# Design review: a minibinder against an HTH MarR-type domain

A glycine near the end of a helix marked the binding site on the target, an HTH MarR-type domain-containing protein. Having no side chain, it left a patch of backbone open to the first two helices of a 92-residue minibinder.

Target sequence: MNGKFPGTTRDERLGILLWYRLSRFYNQSVRLSNQHLKKWGLTLAQFDCLVHIGTNEKICQRDLAEKLLVTKGNIAQILAKMEKAGWIKREKEWRTNYLSLTEKGKKLLEAALPEQERFQAAQFSPLTAEEKKRMLTHLRKLQKQWGGRK

Starting binder sequence: SIDIILMKLTIRKIELILDDYDDSIDKDSLDQIIKMHRNIVRIAKEIGSSKEVINQLEKARKVIINIKDYPSEFKKYKKELLKELKILNALL

The predicted pose of the binder on its target:
């Protein structure tokens, strides 16, 4: 990868390498999470939906698409499957359909959440506690610059 | 119980939002915190939580109102809100 793009500075090449490594780590983590969540019949996207719906009063489809960084069409398909499975329900309030967990959805989340959180934490197990803290500091700095609201 | 897990998870999410802000908080993020606190109150009432939990939720609500009403004092009230949320989490 070094020198593949003539005219880039050394600092720019470090940024490109950081992006590549973060992207590969994240994509692999997503793939492993989807595999792990199969024991509950969940994808990671569905698991994330359960968490967001369970922790937010009056969340709608648009809010959820924004939180998951997915398209309106993609979120609609995900939610349709979850509604058909009996995990979520829609409740109309004035002109907006809000999402909530059914009792079945709550029980599913209760079963999966502790194990998925342990699984996600384990992805960082090669790092020491000090290394994790430094990484969090760097990621917070990047998110503060680029990840704010619209 | 699942409801207690959801309340603790919601507290953690509020703490994560607050961690992104030092001197001020934008309106959308504050609105998110208000909705999340309201969700904890709804759950606590549905399961018949203790007076101590309900009182602690009320203390947290008052600090959130102060953040809304006195945005120039955000750093002070963020510290107070984190303290009240820690106490709330320990009661659950």
């Amino acid at each position: 990868m070094n020198g593949k793009f003539p005219g880039t500075t050394r600092d720019e090449r470090l940024g490109i390498l950081l992006w590549y490594r973060l992207s590969r780590f994240y994509n692999q983590s997503v793939r492993l999470s989807n595999q792990h969540l199969k024991k509950w019949g969940l994808t990671l996207a569905q698991f994330d939906c359960l968490v967001h719906i369970g922790t937010n009063e009056k969340i709608c489809q648009r809010d959820l698409a924004e939180k998951l960084l997915v398209t309106k069409g993609n979120i609609a398909q995900i939610l349709a499957k979850m509604e058909k499975a009996g995990w979520i329900k829609r409740e109309k309030e004035w002109r907006t359909n809000y999402l909530s967990l059914t009792e079945k959805g709550k029980k599913l989340l209760e079963a999966a959440l502790p194990e998925q959180e342990r699984f996600q934490a384990a992805q960082f197990s090669p790092l020491t506690a000090e290394e994790k803290k430094r990484m969090l500091t760097h990621l917070r700095k990047l998110q503060k610059q680029w990840g704010g609201r619209k | 119980s699942i409801d207690i897990i959801l309340m603790k998870l919601t507290i953690r999410k509020i703490e994560l939002i607050l961690d992104d802000y030092d001197d001020s908080i934008d309106k959308d993020s504050l609105d998110q915190i208000i909705k999340m606190h309201r969700n904890i109150v709804r759950i606590a009432k549905e399961i018949g939580s203790s007076k101590e939990v309900i009182n602690q939720l009320e203390k947290a609500r008052k600090v959130i109102i102060n953040i809304k009403d006195y945005p120039s004092e955000f750093k002070k009230y963020k510290k107070e809100l984190l303290k009240e949320l820690k106490i709330l989490n320990a009661l659950l």

All structures, and all judgments of whether a mutation helped, hurt or preserved binding, were computed rather than measured. Each candidate was made from, and compared with, the best design up to that point, called the parent sequence. The binder residues discussed here are all numbered below 50, and the target residues above 50.

Initially, binder helix 1 lay across target Gly54 and Thr55, with salt bridges that included Asp3 to Lys106 and Arg12 to Glu117. Helix 2 met the target loop at Asn56 and Glu57.

## The surface around target Gly54 and Thr55

Met36Gln, in helix 2, reduced predicted binding. Methionine had rested against target Asn56, whereas glutamine only grazed Thr55 and Asn56. The amide apparently gave up that packing without finding a hydrogen bond in return.

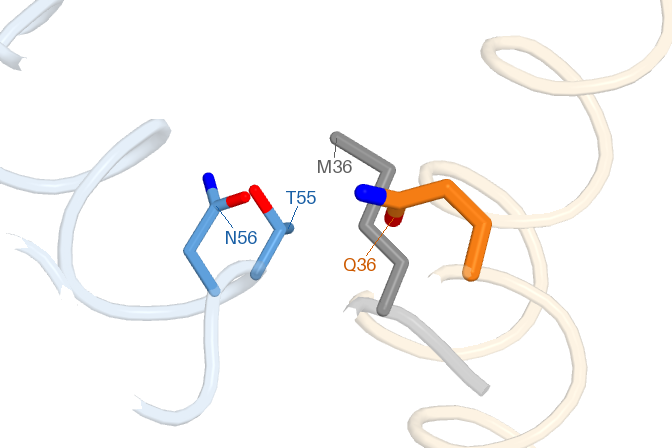
Met36Gln beside target Thr55 and Asn56, with the old side chain in gray, the new one in orange and target residues in blue. Dashes in these pictures mark polar contacts in a single prediction; some don't hold up in repeat predictions, and the text doesn't count them.

Leu6Phe with Asp26Gln was predicted to be neutral. The ring in helix 1 kept leucine's contact with target Gly54 and also reached Thr55, Leu101 and Leu109, while loop position 26 stayed clear of the target. Loss of the Asp3 salt bridge to Lys106 may have offset the wider packing. Neither mutation was kept.

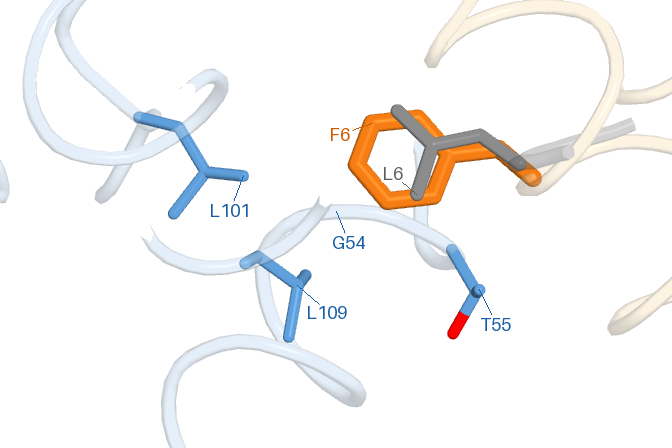
Leu6Phe with target Gly54, Thr55, Leu101 and Leu109.

Leu9Ile improved predicted binding and entered the parent sequence. This helix 1 side chain moved from target Thr55 to Leu113, plausibly a better hydrophobic partner for a branched hydrocarbon. Binder Ile5 and Leu6 also gained packing, although Asp19 and Asp22 lost their salt bridges to target Arg140 and Lys144.

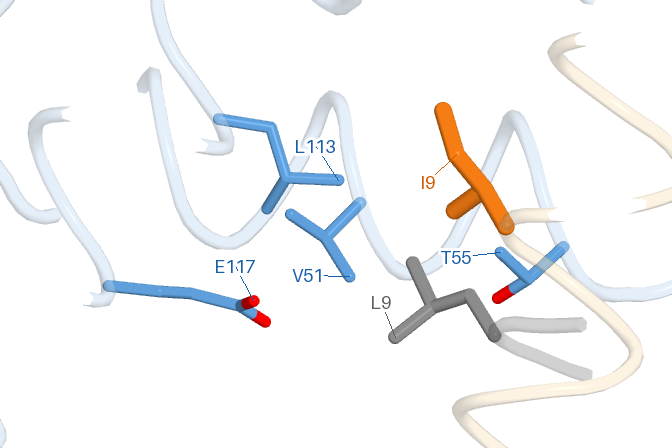
Leu9Ile with target Val51, Thr55, Leu113 and Glu117.

With Leu6Glu and Thr10Arg, computed binding went down sharply. Leu6 had lain against target Lys106 and Thr10 against Thr55, but the candidate could not be placed reliably on the target. Charged groups may have been costly to bury on this face of helix 1, though neither mutation could be blamed individually.

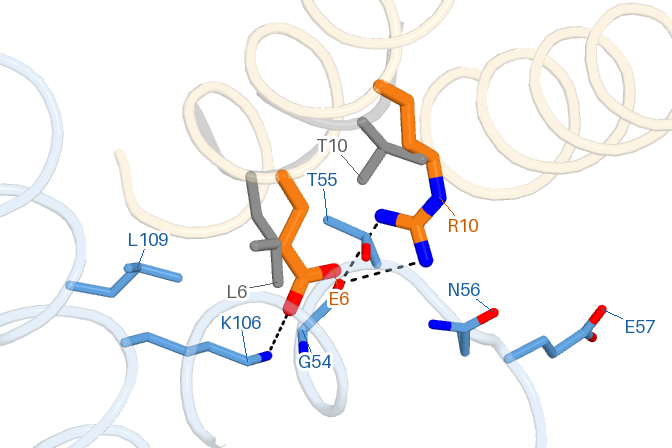
Leu6Glu and Thr10Arg with target Gly54, Thr55, Asn56, Glu57, Lys106 and Leu109.

## The Asn56–Glu57 loop and the charged rim

Gln32Asp, in helix 2, was predicted to be strongly deleterious. Glutamine had only brushed target His52, Asn56 and Lys67, and aspartate formed a salt bridge with Lys67. Elsewhere, binder Lys13 lost its bridge to Glu117, but this exchange did not readily explain so large a drop.

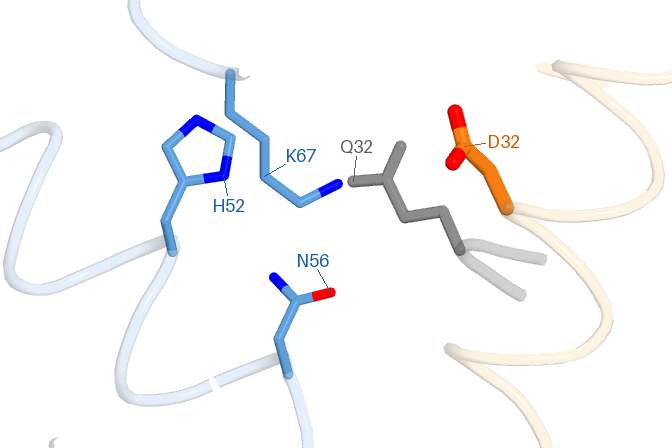
Gln32Asp with target His52, Asn56 and Lys67.

The candidate carrying Asp19Asn and Arg42Val was a poorer predicted binder. Position 19 in helix 1 went from no lasting contact to a glancing one with target Arg140, and position 42 in helix 2 remained at the fringe of Glu57. The cost may have been indirect, since binder Ile5 and Leu6 came away from Glu110 and Lys106.

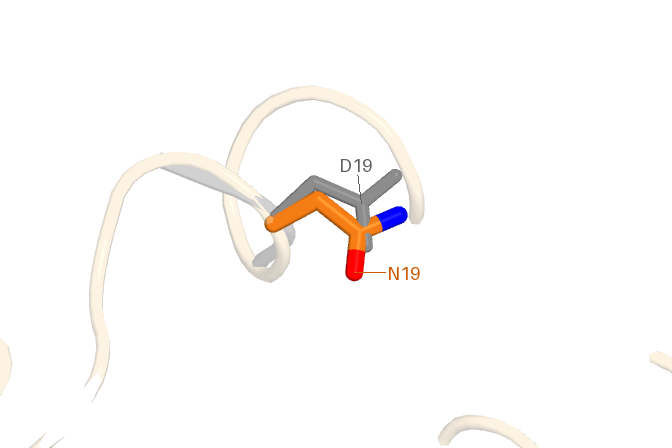
Asp19Asn, with the old binder laid onto the new pose and no target residue near enough to draw.

Lys35Asn and Met36Lys together raised computed binding, and both were carried forward. Lys35 had made a backbone-to-backbone hydrogen bond with target Glu57. Asn35 also bonded to that backbone and nestled against Asn56 and Glu57. Lys36 replaced methionine's packing against Thr55 and Asn56 with a hydrogen bond to Asn56. The pair seemed well matched to this polar loop, though their contributions were not separated.

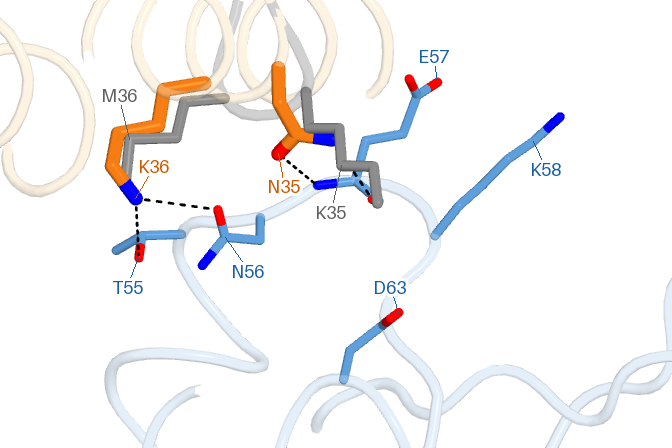
Lys35Asn and Met36Lys with target Thr55, Asn56, Glu57, Lys58 and Asp63.

Leu6Phe combined with Lys36Arg underperformed badly in silico. Phenylalanine again reached beyond target Gly54 to Thr55, Leu101 and Leu109. Arg36 lost the hydrogen bond to Asn56 and sat near the positive charge of Lys67, and the binder shifted. Because Phe6 had been tolerated earlier, repulsion at position 36 was the likelier cause, although the surrounding sequence differed.

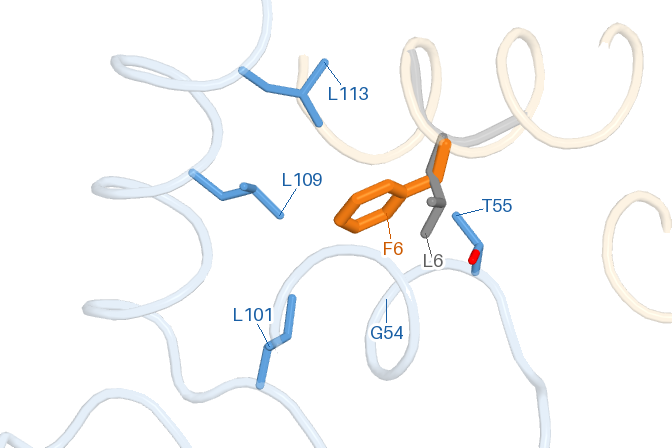
Leu6Phe with target Gly54, Thr55, Leu101, Leu109 and Leu113, the old binder laid onto the new pose.

Arg12Ile with Asn35Leu greatly reduced predicted binding, leaving no trustworthy model of the complex. Arg12 had paired with target Glu117, and Asn35 had hydrogen-bonded to the Glu57 backbone. Hydrocarbon side chains presumably served one or both of these polar sites poorly.

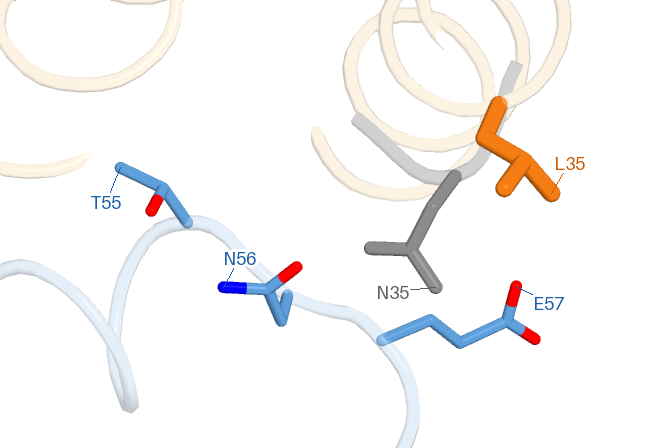
Asn35Leu with target Thr55, Asn56 and Glu57.

## Helix 1 along target Glu110, Glu117 and Thr55

Ile2Lys left predicted binding unchanged and was not retained. Lysine preserved isoleucine's packing against target Lys106, Lys107 and Glu110 and added a salt bridge to Glu110. The neighboring target lysines may have cancelled that attraction.

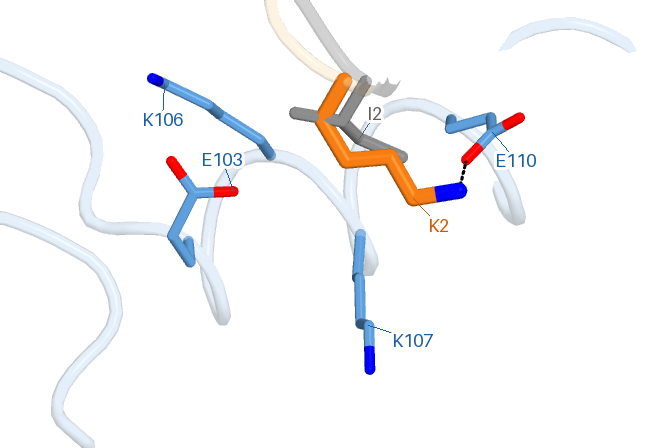
Ile2Lys with target Glu103, Lys106, Lys107 and Glu110.

Arg12Val and Arg38His gave a much poorer predicted binder. Valine lost the salt bridge to target Glu117, and histidine in helix 2 scarcely reached Glu57, against which arginine had packed. The binder also changed position. Both candidates lacking Arg12 thus fell steeply, suggesting that it was an anchor, though each carried another mutation.

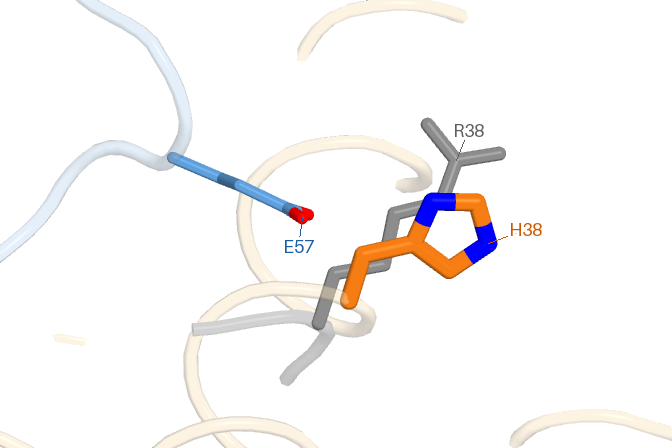
Arg38His with target Glu57.

After Thr10Glu, computed binding went far down. Glutamate still touched target Thr55, as threonine had, but the binder moved, pulling Ile2 off Lys106 and Lys107 and breaking the Asp3 salt bridge. Together with the earlier Thr10Arg candidate, this suggested that a long, charged side chain fitted poorly here.

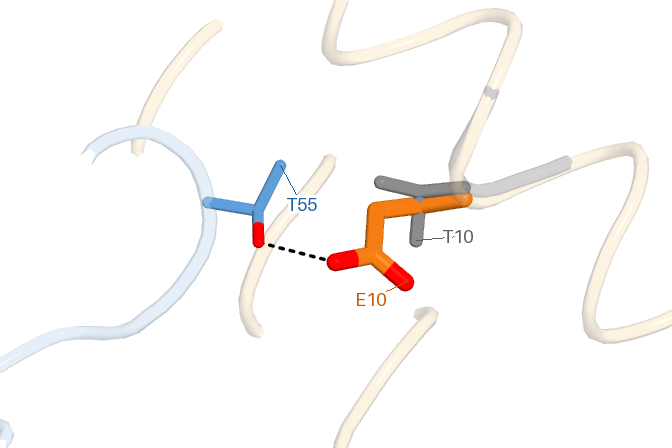
Thr10Glu with target Thr55, the old binder laid onto the new pose.

Ile2Ser was predicted to be beneficial and joined the parent sequence. Serine gave up contact with target Lys107, stayed against Lys106 and hydrogen-bonded to Glu110, while binder Leu6 regained Lys106. Unlike lysine, the small hydroxyl engaged Glu110 without adding positive charge, which may explain the difference.

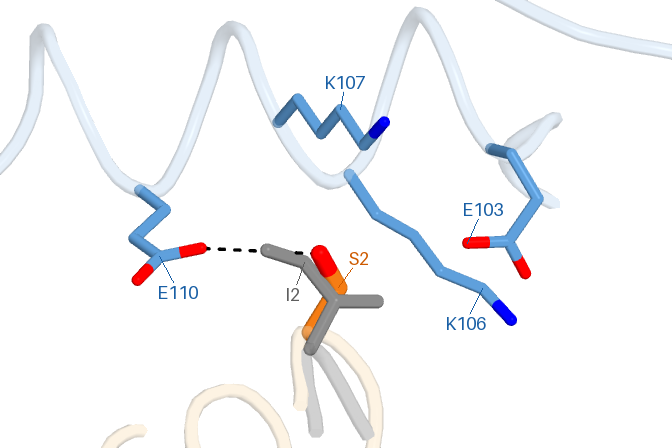
Ile2Ser with target Glu103, Lys106, Lys107 and Glu110.

## The adjoining faces of helices 1 and 2

Ile5Ser with Lys36Tyr outperformed the parent sequence in silico, and both were kept. Ser5 retained isoleucine's contact with target Glu110 and added a hydrogen bond to it, as suits a hydroxyl beside an acid. Tyr36 exchanged the bond to Asn56 for packing against Thr55. Binder Gln32 gained hydrogen bonds to Asn56 and Lys67, and Asn39 to the Thr55 backbone, while Lys13 lost its bridge to Glu117. Either mutation could have supplied the gain.

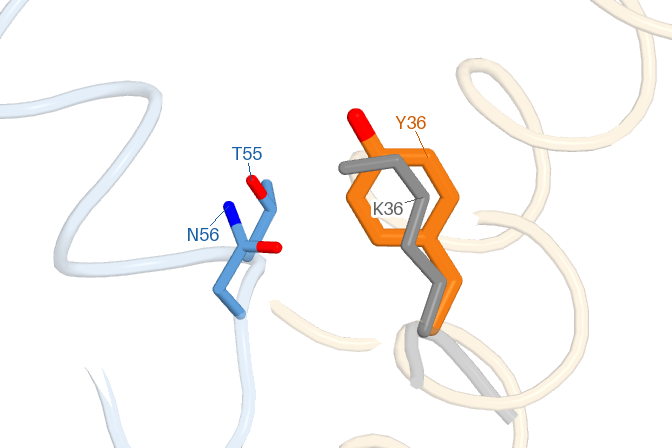
Lys36Tyr with target Thr55 and Asn56.

Leu6Ser lowered computed binding. Leucine had covered target Gly54, whereas serine only skimmed Lys106, and binder Thr10 lost its hold on Thr55. The space over the glycine probably needed a bulky nonpolar group, consistent with the earlier neutral Phe6 candidate.

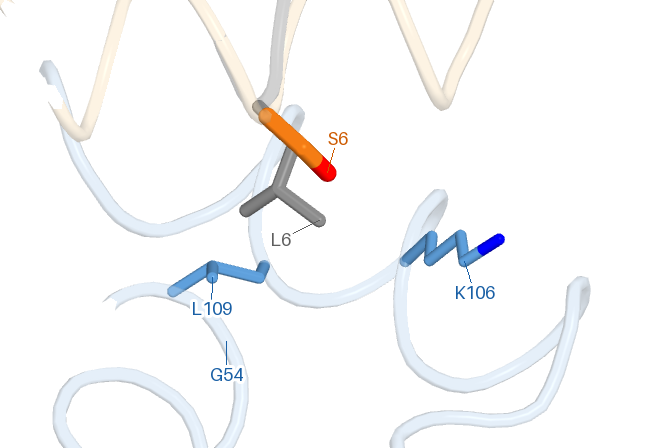
Leu6Ser with target Gly54, Lys106 and Leu109.

For Tyr36Lys with Ser49Ala, predicted binding was essentially unchanged, so the parent sequence stood. Lys36 traded packing against target Thr55 for its former bond to Asn56, and loop position 49 made no lasting contact either way. The Lys13 salt bridge returned as the recently gained Gln32 and Asn39 bonds disappeared. If Ser49Ala was silent, lysine and tyrosine were roughly equivalent, pointing to Ser5 as the source of the earlier gain.

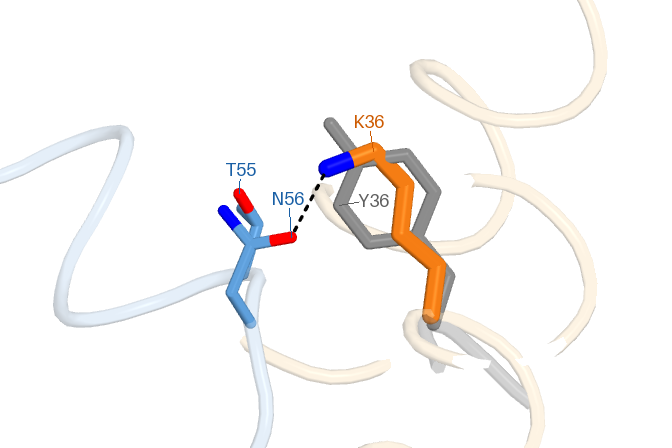
Tyr36Lys with target Thr55 and Asn56.

## The interface as a whole

The best design carried Ile2Ser, Ile5Ser, Leu9Ile, Lys35Asn and Met36Tyr. It was a far better predicted binder than the start, with a confidently modelled interface.

Final binder sequence: SSDISLMKITIRKIELILDDYDDSIDKDSLDQIINYHRNIVRIAKEIGSSKEVINQLEKARKVIINIKDYPSEFKKYKKELLKELKILNALL

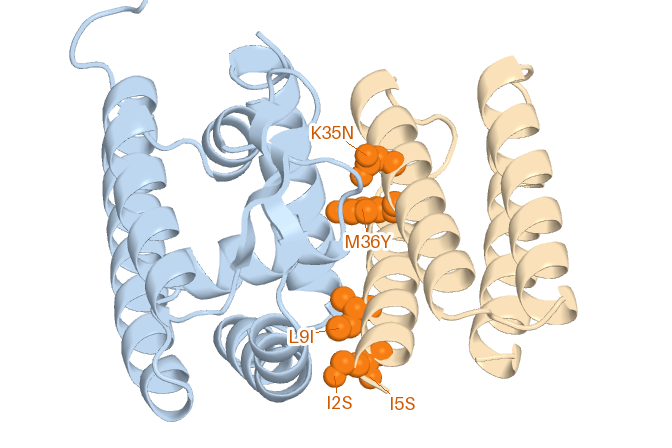
The final complex, with the target in pale blue, the binder in pale orange and side chains that differ from the start as orange spheres.

On binder helix 1, the predictions favored small hydroxyl side chains at positions 2 and 5 facing target Glu110, a bulky hydrophobe at 6 over Gly54, and isoleucine at 9 against Leu113. They also supported keeping Thr10 against Thr55 and, probably, Arg12 paired with Glu117. On helix 2, they favored Gln32 over aspartate, Asn35 at the Glu57 backbone, and tyrosine or lysine at 36 to engage Thr55 or Asn56. Binder Asn39 hydrogen-bonded to the backbone of Gly54 and Thr55 but was never varied.

The predictions argued against long charged residues at position 10, serine at 6 and glutamine at 36. Paired mutations also cast doubt on a charge at 6, arginine at 36 and hydrophobic replacements at 12 or 35. A new salt bridge was not sufficient to raise predicted binding, which was best served by nonpolar packing at Gly54 and Leu113, flanked by hydrogen bonds from uncharged side chains.